Mutating a minibinder against a DUF86 domain-containing protein

The surface this binder covers is a stretch of helices and adjoining loops, where hydrophobic side chains lie among charged ones. It belongs to a DUF86 domain-containing protein from Acidobacteriota.

Target sequence: MKSRNDKLFLYDILESCKRIGEYTGGIEENVFKESRMLQDALVRNIEIIGEAAKNLTTEITDANSDLPWKEIMRMRDKIIHHYFRIDLDVVWQTVTFDIPVLEKRVAEIYEGLEDN

Starting binder, 93 residues: MEFDEEAVNPLNKLLAKAMQSNEPPSDEELKEFYKKMDGKEVNEIVRELRKKLLKKYDELRENNEDNKEEARKVARMLFFNMFLLLYFSEDDE

Predicted starting complex, target first:
């Protein structure tokens, strides 16, 4: 309905990606596995990414269909319902590889909107 | 791939379908996939595919300019693969 909020939600995705990078910078996997606070912070930011993606209009998601928007949205649903049972190895792989790749692509989309 | 007789497995079919349709698999399709694995360790199989995709992605990045479109396709496969790992993480118990 309010398609003009897309830039705000893309910004929310980018900020959460940035925080994930800041929290994991210089951290070894074993430190992550021993820190409930870090685990909760990373999972929380993955949640925010999925929630923001749910609020994007089809105008944005159809124009950028090379990203797996619906999988990103469903990731949030799985985390909310079952987050105490999430495999920590999977969370670590997500935050150290997949989130940086996502951030780069979303930044390109966000910058495209500013040029308009 | 001729050495992929074992890899004519449900995972490769699920991935190919997801890449072709631009629609994610439904919960019912994902449950059917899990049944087809017949008690095999889904996470281990998905992680093995992930290793192959990561290697492919790194190779494509080394030849950057000619491979951008293919690298994006592999990156999308990696995202889908990560989604599967998260989706089935509860089933490790």
């Amino acid at each position: 309905m309010k398609s003009r909020n897309d830039k705000l939600f893309l910004y929310d995705i980018l900020e959460s990606c940035k925080r994930i990078g800041e929290y994991t910078g210089g951290i070894e996997e074993n430190v992550f596995k021993e820190s409930r606070m870090l685990q909760d912070a990373l999972v929380r930011n993955i949640e925010i990414i999925g929630e923001a993606a749910k609020n994007l209009t089809t105008e944005i998601t159809d124009a950028n269909s090379d990203l797996p928007w619906k999988e990103i949205m469903r990731m949030r649903d799985k985390i909310i319902h079952h987050y105490f049972r999430i495999d920590l190895d999977v969370v670590w792989q997500t935050v150290t590889f997949d989130i940086p790749v996502l951030e780069k692509r979303v930044a390109e989309i966000y910058e495209g909107l500013e040029d308009n | 791939m001729e050495f992929d007789e074992e890899a004519v497995n449900p995972l490769n079919k699920l991935l190919a379908k997801a890449m072709q349709s631009n629609e994610p698999p439904s919960d019912e399709e994902l449950k059917e996939f899990y049944k087809k694995m017949d008690g095999k360790e889904v996470n281990e199989i998905v992680r093995e595919l992930r290793k192959k995709l990561l290697k492919k992605y790194d190779e494509l990045r080394e030849n950057n300019e000619d491979n951008k479109e293919e690298a994006r396709k592999v990156a999308r496969m990696l995202f889908f693969n990560m989604f599967l790992l998260l989706y089935f993480s509860e089933d490790d118990e």

Every structure and outcome here comes from a model, and none has been measured in the laboratory. Each mutant is made from, and compared with, the best design so far, called the reference.

Q: Binder Lys36, in helix 2, has no steady contact with the target. What does K36Y do?

A: It is predicted to be harmful, so Lys36 stays. The model cannot place the mutant confidently on the target, and the contacts do not explain why.

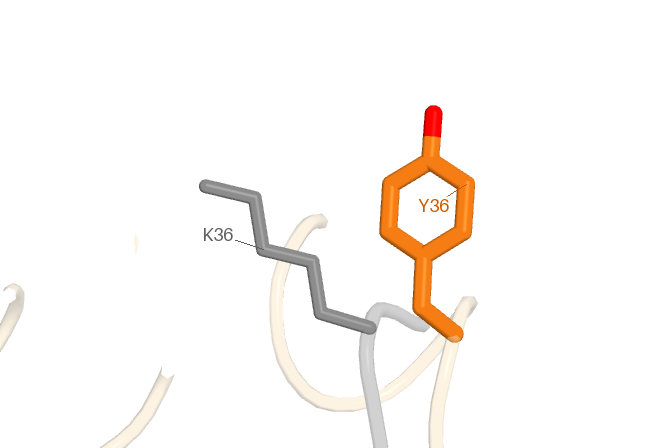
K36Y is laid onto the reference pose, old side chain gray and new orange, with no target residue (blue in other close-ups) near enough to draw. Each close-up shows one of several predicted models, with close polar atoms joined by dashes; the text follows the consensus of the predictions, so the two can differ.

Q: Binder Arg50, in helix 3, hydrogen-bonds to target Gln93 and forms a salt bridge with target Asp98. How does R50T fare?

A: It is expected to reduce affinity and is dropped. No reliable pose emerges. Threonine is short and uncharged, so it probably gives up both interactions.

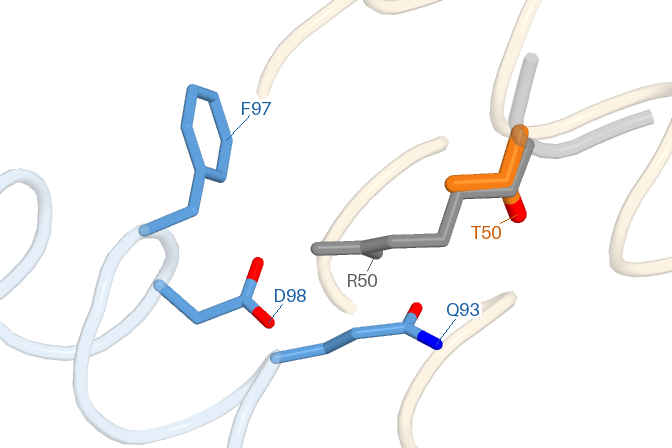
R50T is laid onto the reference pose beside target Gln93, Phe97 and Asp98.

Q: Binder Pro24, in a loop, rests against target Lys70 and Glu71. What about P24W?

A: The calculation disfavors it, and the starting design remains the reference. The binding mode becomes uncertain. The loop may need proline's rigidity, or lack room for tryptophan.

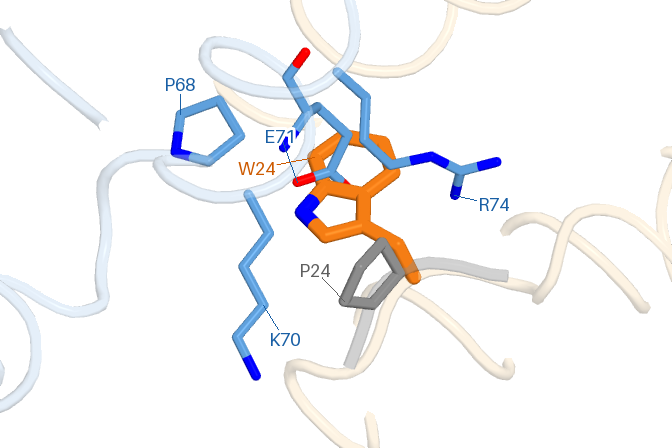
P24W is laid onto the reference pose beside target Pro68, Lys70, Glu71 and Arg74.

Q: Binder loop residue Pro25 makes a backbone hydrogen bond to target Arg74, and Leu54 in helix 3 lies against target Phe97. What happens with P25F and L54K together?

A: The pair is favored by the calculation and becomes the reference. Both contacts persist. Binder Pro24 loses target Glu71, and binder Arg61 comes near the like-charged target Lys104. These shifts do not explain the gain, and neither mutation can be credited alone.

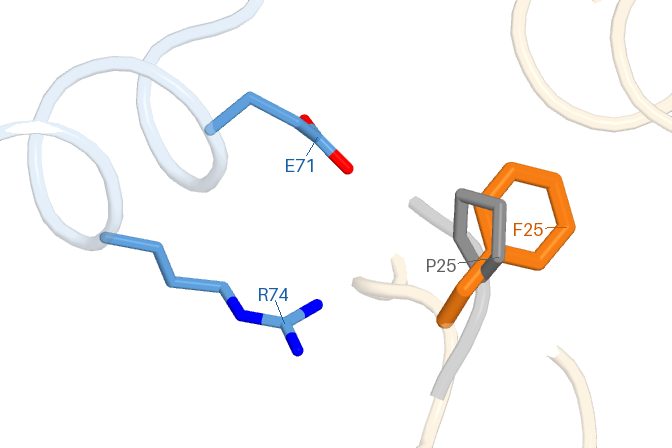
P25F is shown with target Glu71 and Arg74.

Q: Binder Ser89, in a loop, only grazes target Arg85, Ile86 and Asp87. What follows from S89L?

A: It is computed to be unfavorable, so serine stays. The model finds no convincing complex. A larger, hydrophobic side chain may suit this partly charged edge poorly.

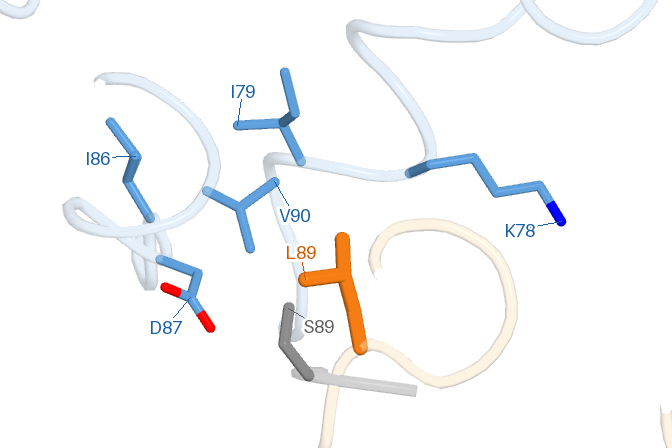
S89L is shown with target Lys78, Ile79, Ile86, Asp87 and Val90.

Q: Binder Arg76, in helix 4, hydrogen-bonds to the backbone of target Ser65 and touches target Asp66. How does R76P compare?

A: It is inferior by the score and is set aside. Its placement is uncertain. Proline cannot supply arginine's hydrogen bond and probably distorts the helix that carries much of the interface.

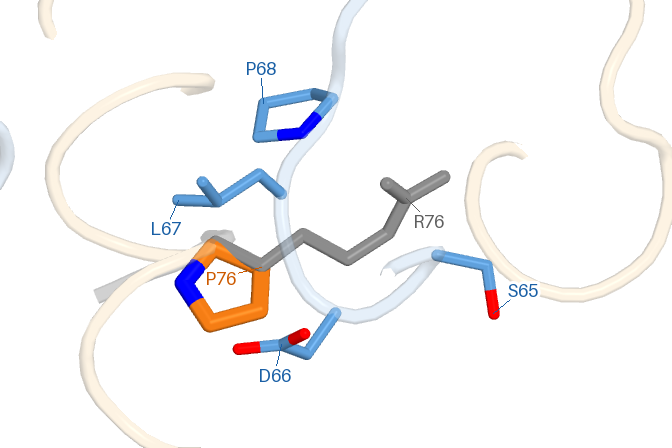
R76P is shown with target Ser65, Asp66, Leu67 and Pro68.

Q: Binder Phe80, also in helix 4, leans on target Glu71. What is the effect of F80I?

A: It is expected to enhance affinity and is carried forward. Ile80 sits against target Pro68, whose nonpolar ring is plausibly a better partner for a hydrophobic side chain than glutamate is.

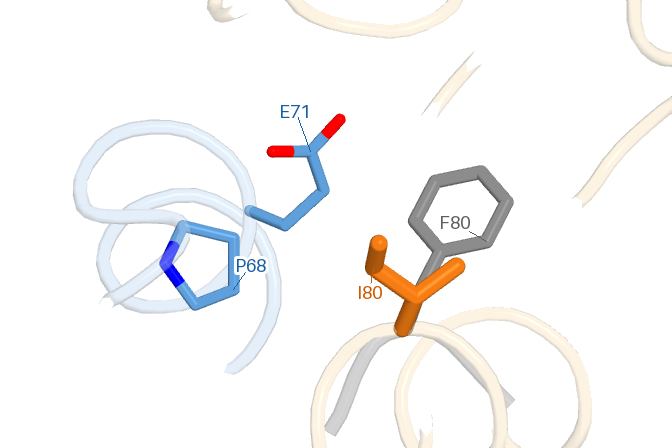
F80I is shown with target Pro68 and Glu71.

Q: Binder Lys54, in helix 3, lies against target Phe97. Does K54R change anything?

A: It is predicted to be harmless but no better, so Lys54 stays. Arginine touches the same ring, suggesting that either long, positive side chain can cover it.

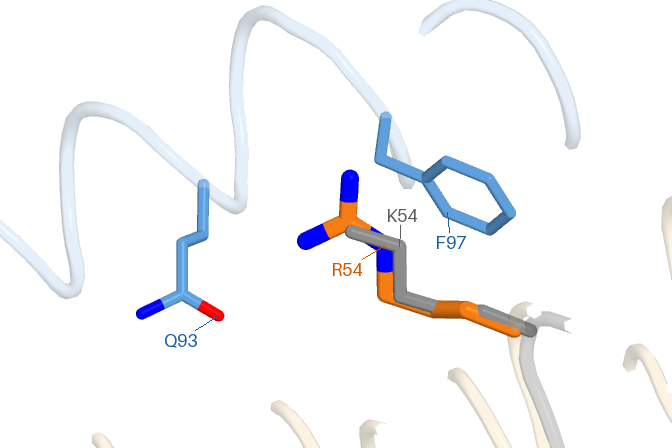
K54R is shown with target Gln93 and Phe97.

Q: Binder loop residue Glu23 has only glancing contact with target Lys70 and Glu71. What does E23R do?

A: It is strongly disfavored by the calculation and is dropped. Arg23 just brushes target Glu71. Glu23 forms a salt bridge with target Lys70 in the starting design, so reversing the charge may turn attraction into repulsion, though such light contacts hardly explain so large a loss.

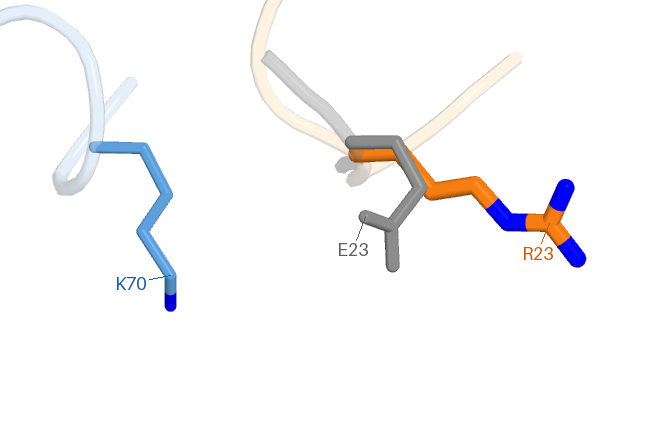
E23R is shown with target Lys70.

Q: Binder Leu86, in helix 4, meets target Met75, Ile79, Ile86 and Val90. How does L86I fare?

A: It is computed to be favorable and joins the reference. The isoleucine contacts target Met75, Lys78, Ile79 and Val90. Elsewhere, binder Asn22 now touches and hydrogen-bonds to target Ser65, and binder Phe25 touches target Glu71. Branching nearer the backbone may let the whole binder settle differently.

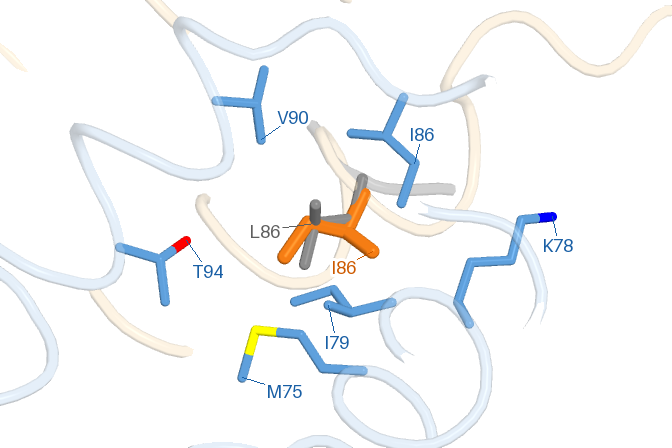
L86I is shown with target Met75, Lys78, Ile79, Ile86, Val90 and Thr94.

Q: Binder Leu30, in helix 2, scarcely reaches target Arg74. What comes of L30E?

A: It is predicted to be very harmful, so leucine stays. No dependable pose is found. Although glutamate could in principle pair with arginine, Leu30 may support the binder's own hydrophobic packing, where a charge would be costly.

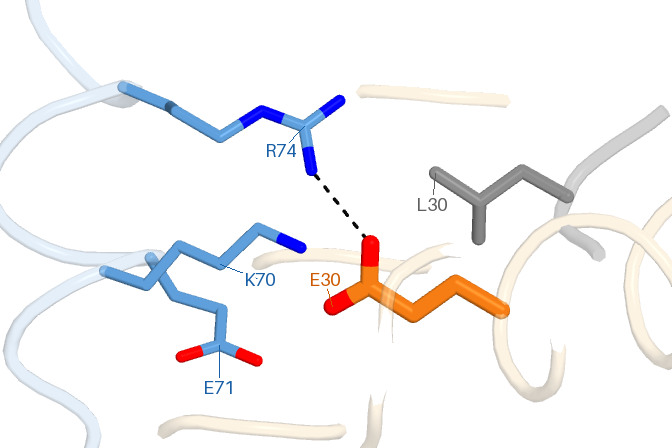
L30E is shown with target Lys70, Glu71 and Arg74.

Q: Binder loop residue Pro24 now rests on target Lys70 alone. What about P24L?

A: It is inferior by the score, and proline is kept. Leu24 contacts target Pro68 and Glu71 instead, while binder Asn22, Arg76 and Met82 lose their packing against target Ser65, Pro68 and Gln93, respectively. With tryptophan also disfavored, this loop seems to prefer a compact, rigid residue.

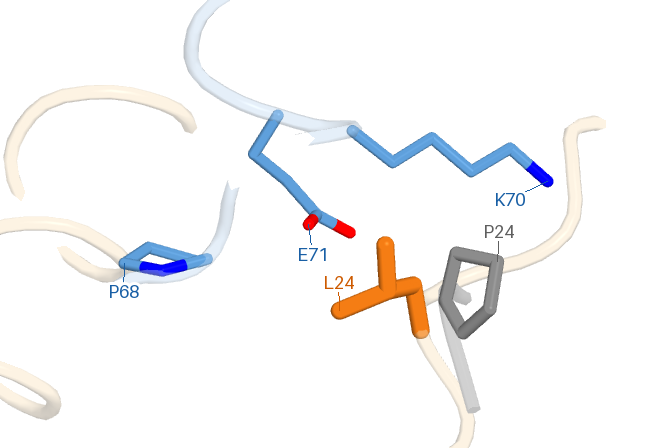
P24L is shown with target Pro68, Lys70 and Glu71.

Q: Binder Phe79, in helix 4, nestles among target Leu67, Pro68, Asp98, Val101 and Leu102. What does the added hydroxyl of F79Y do?

A: It is expected to reduce affinity and is not kept. Tyr79 hydrogen-bonds to the backbone of target Leu102 but loses target Asp98, and binder Asn22 loses its packing against target Ser65. Burying a hydroxyl in this mostly hydrophobic pocket probably costs more than the bond returns.

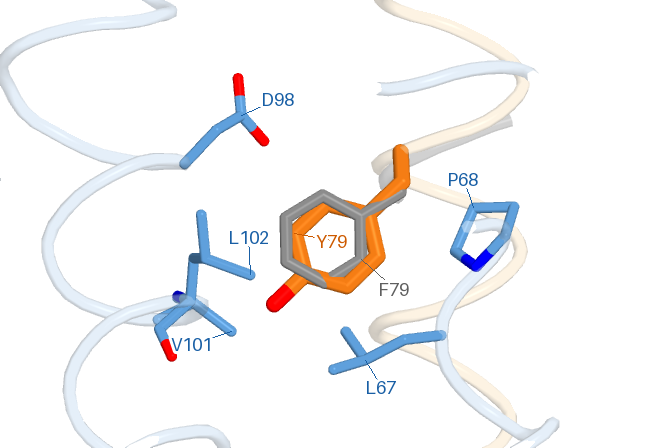
F79Y is shown with target Leu67, Pro68, Asp98, Val101 and Leu102.

Q: Binder Asp58, in helix 3, just skims target Phe97. How does D58Y compare?

A: It is computed to be about neutral, and the reference stands. Tyr58 lies against target Phe97, while binder Asn22 loses its packing against target Ser65. The two changes may cancel.

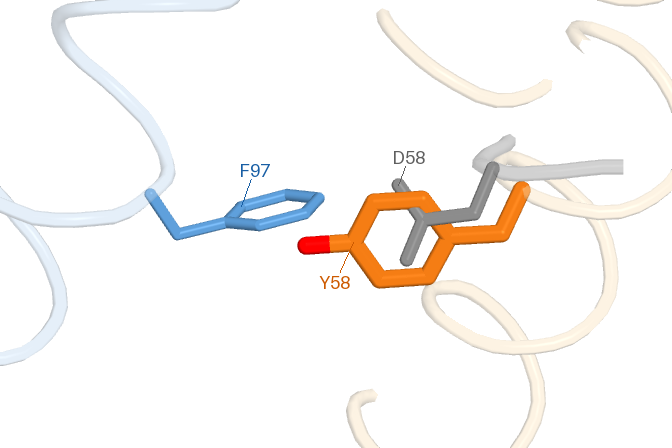
D58Y is shown with target Phe97.

Q: Binder Met82, in helix 4, contacts target Met75, Gln93, Thr94 and Asp98. What happens with M82L?

A: It is predicted to be helpful and is carried forward. Leu82 keeps these partners except Gln93, and binder Asp58 now rests on target Phe97. The shorter, less flexible leucine may allow a closer fit.

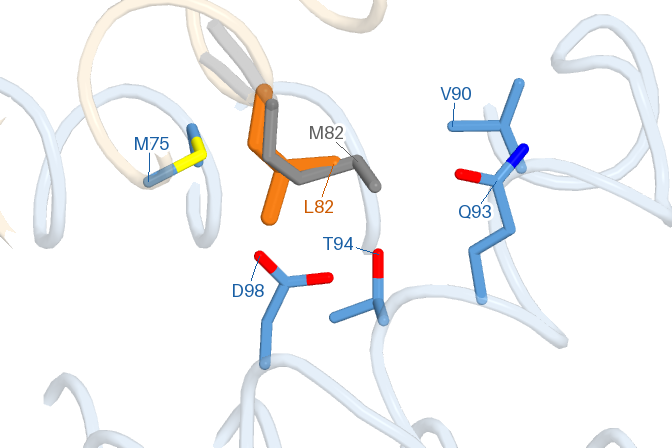
M82L is shown with target Met75, Val90, Gln93, Thr94 and Asp98.

Q: Binder Phe83, in helix 4, lies across target Glu71, Arg74 and Met75. What is the effect of F83Y?

A: It is disfavored by the calculation, so Phe83 stays. Tyr83 keeps those contacts and hydrogen-bonds to target Arg74, and gains elsewhere include a salt bridge from binder Glu23 to target Lys70. However, binder Asn22 loses its hydrogen bond to target Ser65, and binder Phe25 loses its packing and backbone hydrogen bond with target Glu71. The hydroxyl may displace that binder loop.

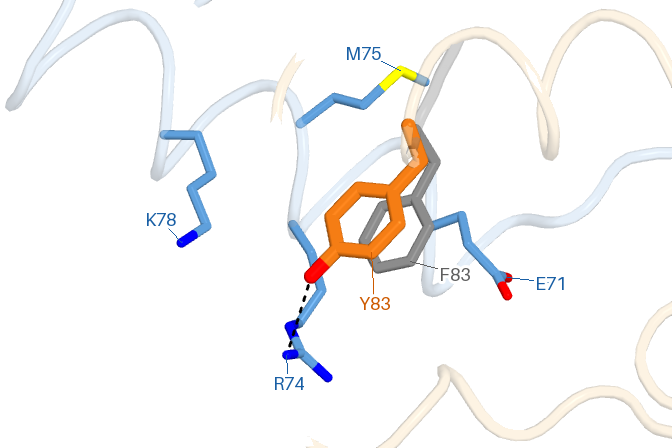
F83Y is shown with target Glu71, Arg74, Met75 and Lys78.

The best design overall carries P25F, L54K, F80I, M82L and L86I. It is far superior to the start by the score, and its interface is predicted with confidence.

Final sequence: MEFDEEAVNPLNKLLAKAMQSNEPFSDEELKEFYKKMDGKEVNEIVRELRKKLKKKYDELRENNEDNKEEARKVARMLFINLFLLIYFSEDDE

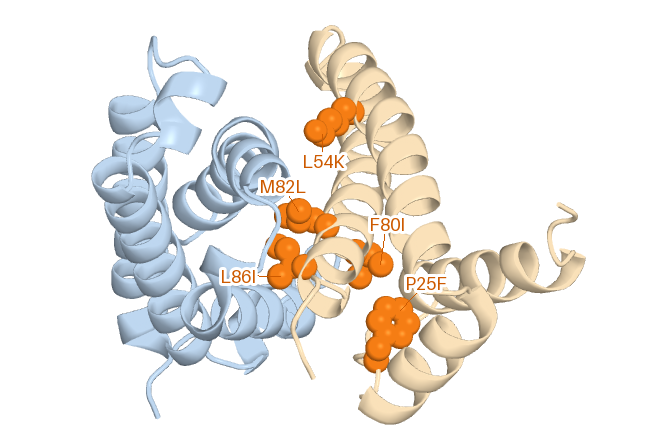
The final complex is shown with the target pale blue, the binder pale orange and the side chains that differ from the start as orange spheres.

What, then, does this target want? The predictions favor a hydrophobic face on binder helix 4. Phe79 fills the pocket lined by target Leu67, Pro68, Val101 and Leu102, and Phe83 covers target Glu71, Arg74 and Met75. Branched aliphatic side chains are favored around them: Ile80 against target Pro68, Leu82 against target Met75 and Thr94, and Ile86 against target Met75 and Ile79.

Around this core, the modelled binder covers target Phe97 with Tyr57, Leu78 and either lysine or arginine at position 54. Binder Arg50 pairs with target Asp98, and binder Arg76 hydrogen-bonds to the backbone of target Ser65 and Asp66. Binder Asp27, Arg47 and Arg72 add salt bridges that no mutant tests.

The predictions also favor keeping binder Glu23, Pro24, Leu30, Lys36 and Ser89, although their target contacts are sparse or absent. They argue against proline at position 76, against tyrosine at 79 or 83 despite the extra hydrogen bonds, and most strongly against arginine at 23 or glutamate at 30.